The target is a Rap1a immunity protein domain-containing protein from Paraburkholderia.

Target sequence: MRVSKFALALLTACFTLNASAEMTAAQYKLWAHTDNNSVYAAYITGTINALGWANGDLVSKKRPPLFCPPQNLAIGNQNVYPLLDQFFTNHPGLSDDFPIGLAILRTLQAAFPC

Starting binder sequence: MTAEEIFKEAEEWLKKLHKGDEKKLKMLRSFEPDLLKAIEENGIKNLEEFQKYLKENFPMLFQ

The predicted pose of the binder on its target:
Amino acid sequence: MRVSKFALALLTACFTLNASAEMTAAQYKLWAHTDNNSVYAAYITGTINALGWANGDLVSKKRPPLFCPPQNLAIGNQNVYPLLDQFFTNHPGLSDDFPIGLAILRTLQAAFPC
Amino acid sequence: MTAEEIFKEAEEWLKKLHKGDEKKLKMLRSFEPDLLKAIEENGIKNLEEFQKYLKENFPMLFQ
């Protein structure tokens, strides 16, 4: 019975894939602000919202926030895209695999320093 | 002046400030709804007051 050898080879190939759930700089540059790829836009929206909630939680506990925007500023994809584009322009040596979540955090910290 | 008139003056001022680099103007425009509201809520009456507000709250426009 040779079915197990074939199944084992397929399983091993799956383990050798460098699959990443993290959106990359390359994926951002190609896809993020196209209307035809809601997955990448949603990833960025989710990251912005999570960082905003993290900021709010830190402030509520009287701890330093991650970044310091003016009060009542609604930060969304339309604001972050030009800021993030400038971030990559200012850091041209970053790898294609640079994680977009970290890029968004650094972008917001540079735009709204504490 | 109206908030829209103040914002339009700020666009022209920022465009002149950053000759040939429209990235800052694009950033300013991306916040337009919030900035129009901020002009009204903070009682900003002219470009000079808005410039001060922008320098204090949106420092990335001047980097």

All structures and effects described here are computed, and none comes from experiment.

The first mutant, K24F, is predicted to weaken affinity for the target greatly. In the starting binder, which serves as the baseline, K24 on helix 2 hydrogen-bonds to target Q86. Phenylalanine cannot make that bond, but the mutant has no reliable pose, so the cause of the drop in this sequence remains uncertain.

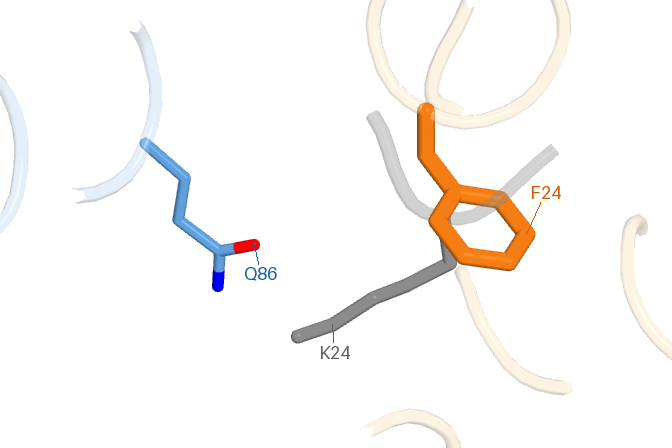
K24F overlaid on the baseline pose near Q86, with the old side chain gray, the new one orange and target residues blue. Here and below, any dashes link polar atoms that lie close in one sampled model; only those that persist from model to model count as bonds in the text.

By the model's reckoning, K23T+Q63L is a weaker binder than the baseline. Binder K23 only grazes target T89, whereas the C-terminal Q63 hydrogen-bonds to the backbone of target A110. The mutant cannot be placed with confidence. Leucine's lack of a polar group is a plausible cause, though threonine may share responsibility.

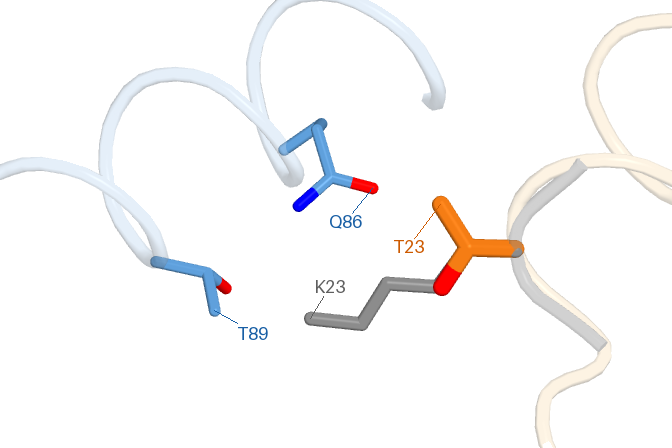
K23T with target Q86 and T89.

The K24R+F31R mutant is expected to show far weaker binding than the baseline. Arginine preserves the charge at position 24, but at 31 it replaces a helix 2 ring that rests against target L73, N79 and F112. No dependable pose emerges. Burying a charge on this largely nonpolar patch is probably costly, although the two substitutions are not separated.

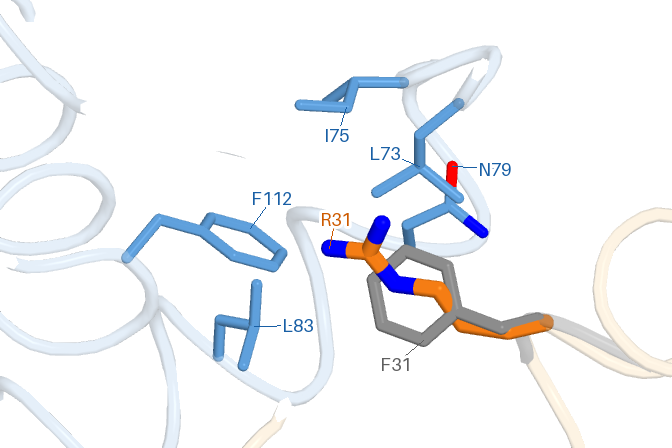
F31R overlaid on the baseline pose, with target L73, I75, N79, L83 and F112.

K15F+K23S makes predicted binding stronger. Binder position 15, on helix 1, has no persistent contact with the target as either residue. At 23, a lysine that brushes target T89 gives way to a serine that hydrogen-bonds to target Q86. A short hydroxyl side chain suits an amide partner and has little flexibility to lose, but an indirect contribution from F15 cannot be excluded. Both substitutions enter the baseline.

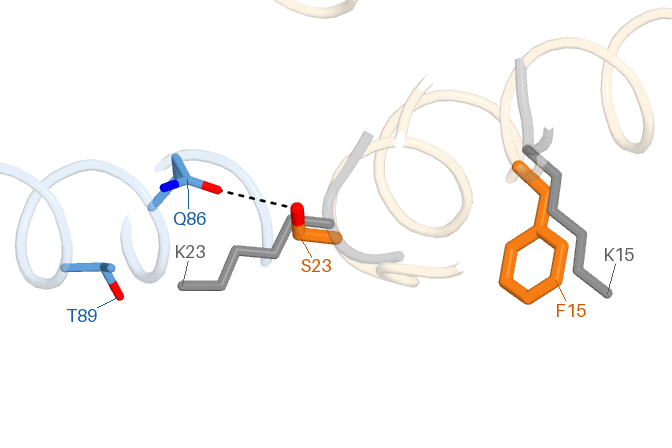
K23S and K15F, with target Q86 and T89.

For M27I, the prediction is improved binding relative to the baseline. Isoleucine lies against target P82, L83 and Q86, just as methionine does, and binder K24 now also packs against Q86. The branched, less flexible side chain may fit this stretch of target helix more snugly. I27 is carried forward.

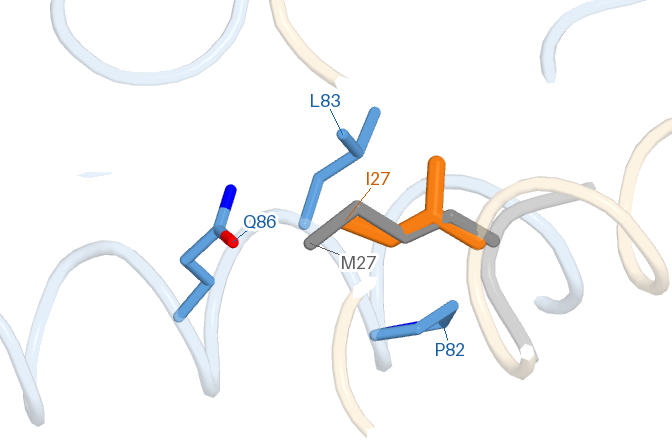
M27I with target P82, L83 and Q86.

N57M+M60W sharply lowers the computed affinity. In the baseline, binder N57 on helix 3 lightly touches target P70 and F112, while M60 in the following loop nestles against A111 and F112. The mutant's placement is unresolved. A rigid indole may be too bulky for the space methionine fills, but the effect belongs to the pair.

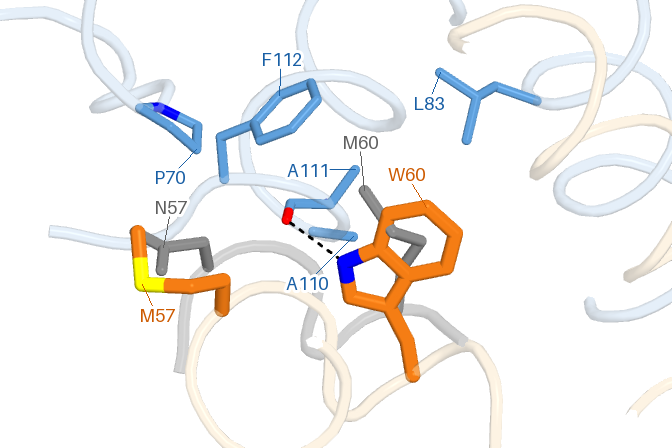
M60W and N57M, with target P70, L83, A110, A111 and F112.

The model rates I27M+S30L a much weaker binder than the baseline and finds no convincing pose. The first substitution undoes the earlier gain over target P82, L83 and Q86. The second enlarges a helix 2 serine that sits against target N79, close enough for a backbone hydrogen bond. Since earlier designs accommodate M27, crowding by leucine is the likelier source of so large a loss.

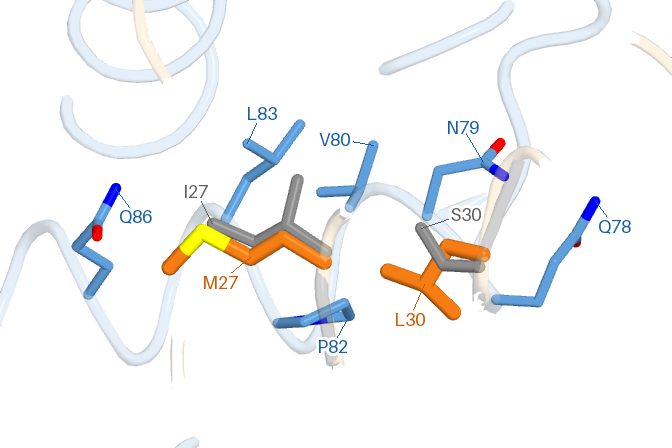
I27M and S30L overlaid on the baseline pose, with target Q78, N79, V80, P82, L83 and Q86.

The N57H mutant should, by the computation, bind about as well as the baseline. Histidine packs against target P70, where asparagine only skims P70 and F112. The closer contact brings no evident benefit, and the baseline keeps N57.

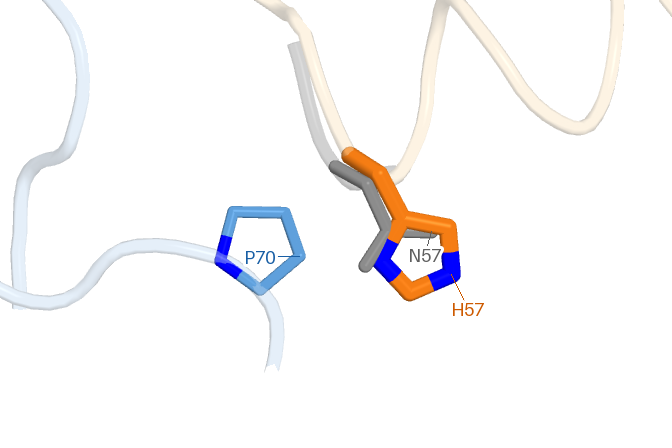
N57H with target P70.

K26R+F31I makes modelled binding far weaker. Binder K26, on helix 2, scarcely reaches target P82, and arginine retains its charge. Isoleucine keeps position 31 nonpolar but lacks the reach and flat face that phenylalanine presents to target L73, N79 and F112. With no trustworthy pose, loss of the ring is the leading suspect rather than a demonstrated cause.

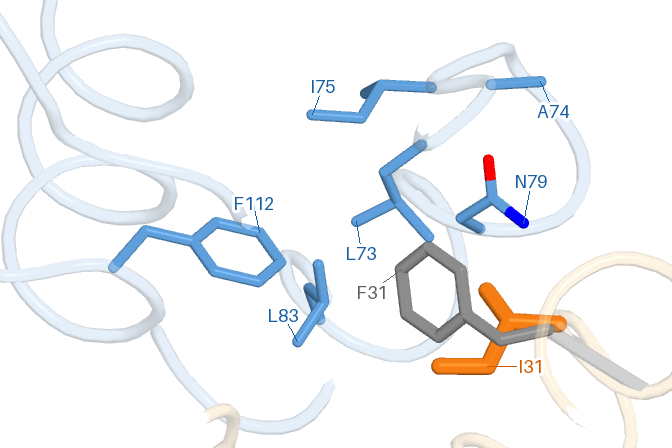
F31I overlaid on the baseline pose, with target L73, A74, I75, N79, L83 and F112.

The forecast for K26G+S30Q is greatly weakened binding. Glycine gives up the marginal contact with target P82 and may loosen helix 2, while glutamine adds bulk where S30 approaches target N79. The pose is again uncertain. Both larger residues tried at 30 accompany large losses, which suggests limited room, though neither is tested alone.

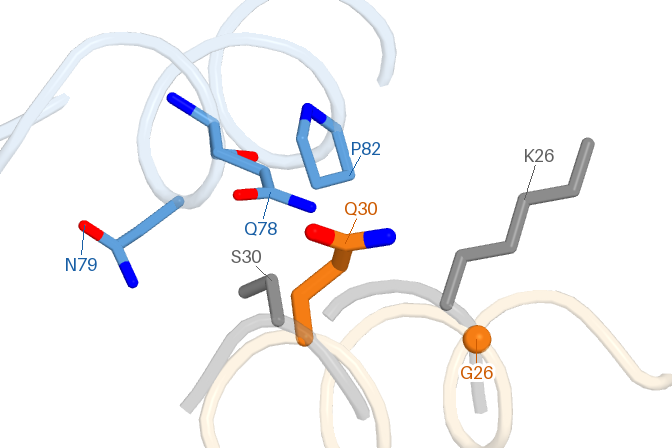
S30Q and K26G, with target Q78, N79 and P82.

K24F, introduced into the current baseline, improves predicted affinity for the target. Lysine both hydrogen-bonds to and packs against target Q86; phenylalanine keeps only the packing, and binder S30 loses its packing against N79. These contacts do not account for the gain. The same substitution is heavily penalized in the starting sequence, so its value appears to depend on F15, S23 or I27, perhaps because S23 offers Q86 another polar partner. F24 joins the baseline.

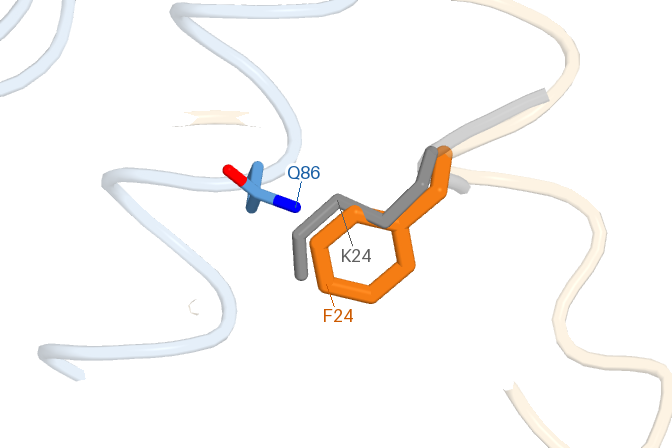
K24F with target Q86.

In the model's estimate, F31L+F58V binds far more weakly than the baseline. Binder F31 and the loop residue F58 both press on target L73 and F112, with F31 also reaching N79 and F58 reaching P70. The mutant has no well-defined pose. Two smaller aliphatic side chains probably leave this shared patch poorly covered, though their separate effects are unknown.

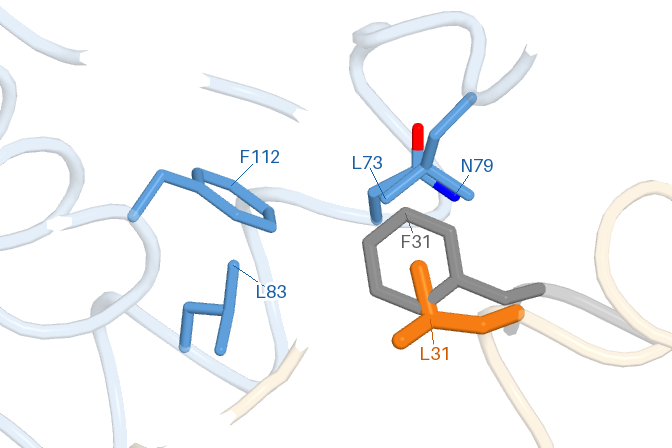
F31L with target L73, N79, L83 and F112.

S23A+F58W is expected to bind much less well than the baseline. Alanine, like serine in this baseline, only brushes target Q86. Tryptophan stays on target P70 and L73 but loses F112. Elsewhere, binder F24 no longer packs on Q86, nor N57 on P70, while I27 gains packing on Q86 and S30 a hydrogen bond to N79. The larger ring may shift the binder off its best fit, but the missing hydroxyl at 23 could also matter.

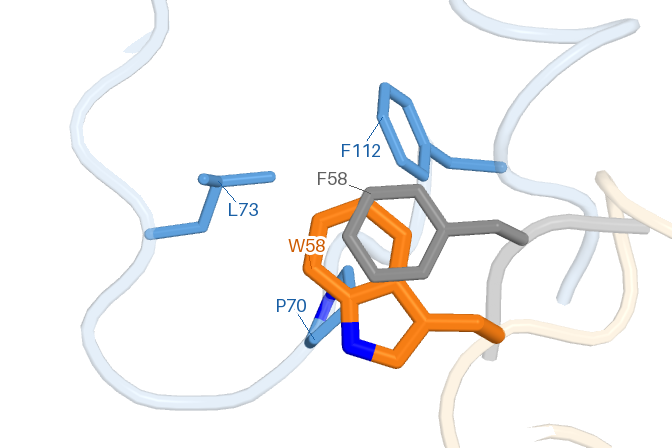
F58W with target P70, L73 and F112.

L36I makes computed binding far weaker. Binder L36, on helix 2, has no lasting contact with the target, so the interface offers no direct explanation, and the mutant's pose is unreliable. Branching next to the backbone may disturb the helix or the binder's internal packing.

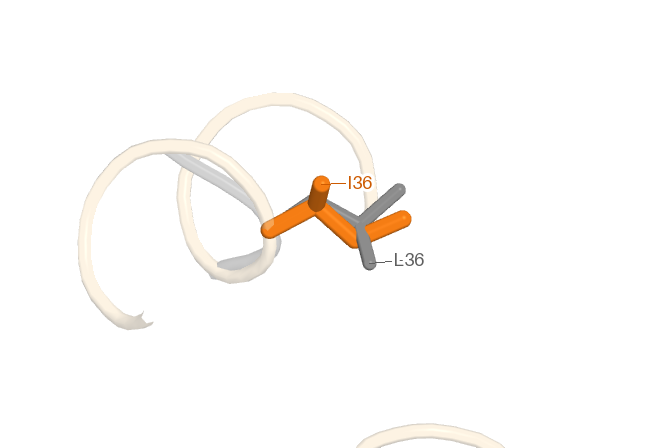
L36I overlaid on the baseline pose, with no target residue close enough to be drawn.

With W13F+F58Y, predicted binding improves on the baseline. Neither residue at position 13, on helix 1, makes steady contact with the target. Tyrosine preserves phenylalanine's packing on target P70, L73 and F112, and binder S23 regains its hydrogen bond to Q86. A six-membered ring seems to suit position 58, but the gain cannot be assigned to either substitution. Both are carried forward.

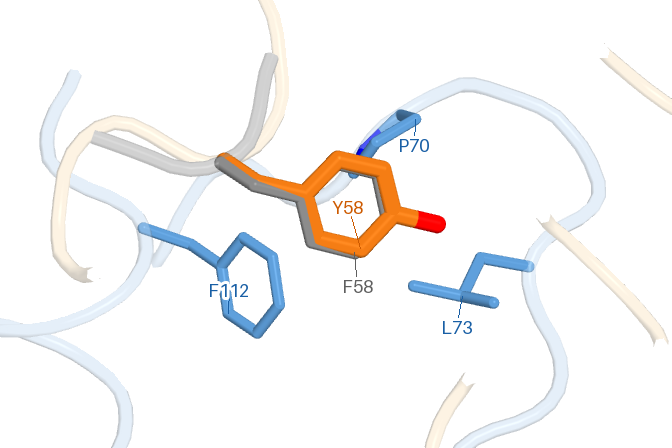
F58Y with target P70, L73 and F112.

L28I+L36I is predicted to weaken affinity severely, and its pose is left in doubt. Neither helix 2 leucine consistently touches the target, so any effect is presumably structural. L36I already causes a large drop alone, leaving the role of L28I unknown.

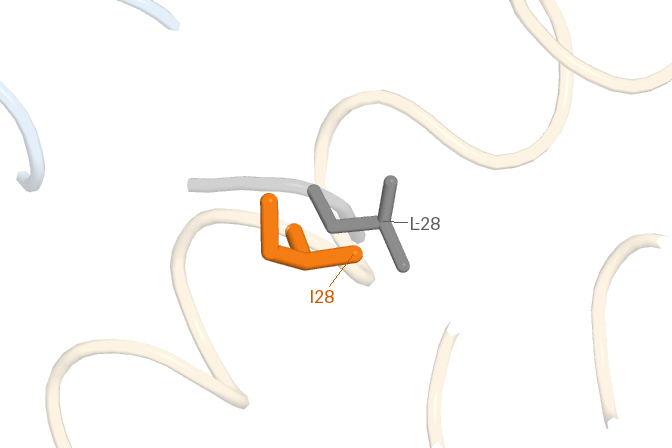
L28I overlaid on the baseline pose, with no target residue near enough to be shown.

By the model's reckoning, L14I is about as good a binder as the baseline. This helix 1 position makes no sustained target contact before or after, and apparently tolerates the exchange that position 36 does not. The baseline retains L14.

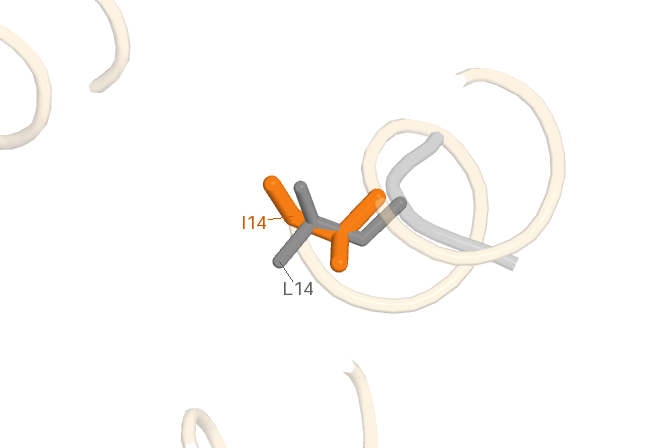
L14I, with no target residue close enough to be drawn.

The best design overall carries W13F+K15F+K23S+K24F+M27I+F58Y. It has a confidently modelled interface and is predicted to bind far better than the start.

Final binder sequence: MTAEEIFKEAEEFLFKLHKGDESFLKILRSFEPDLLKAIEENGIKNLEEFQKYLKENYPMLFQ

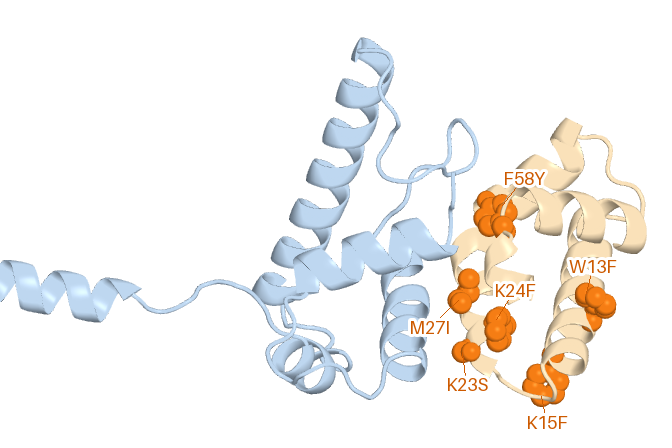
The whole final complex, with the target pale blue, the binder pale orange and the side chains that differ from the start as orange spheres.

The predictions favor a binder that covers target L73 and F112 with six-membered aromatic rings: phenylalanine at 31, and tyrosine or phenylalanine at 58, which also reaches P70. Along the target helix, they favor isoleucine at 27 against P82 and L83, and a small serine at 30 beside N79. Target Q86 is best served by a hydrogen bond from S23 and packing from F24, a ring that helps only in the context of the earlier substitutions. The binder's tail completes the interface, with P59 on target P113, a flexible, nonpolar M60 on L83, A111 and F112, and a polar Q63 bonded to the A110 backbone. At the margin, binder D34 rests on L73, and position 57 accepts asparagine or histidine beside P70.

The predictions disfavor charged or aliphatic residues at 31, valine at 58, tryptophan at 58 or 60, larger side chains at 30 and leucine at 63, although all of this evidence comes from paired substitutions. They also favor keeping L36, where even an exchange for isoleucine carries a large computed penalty despite the absence of steady target contact.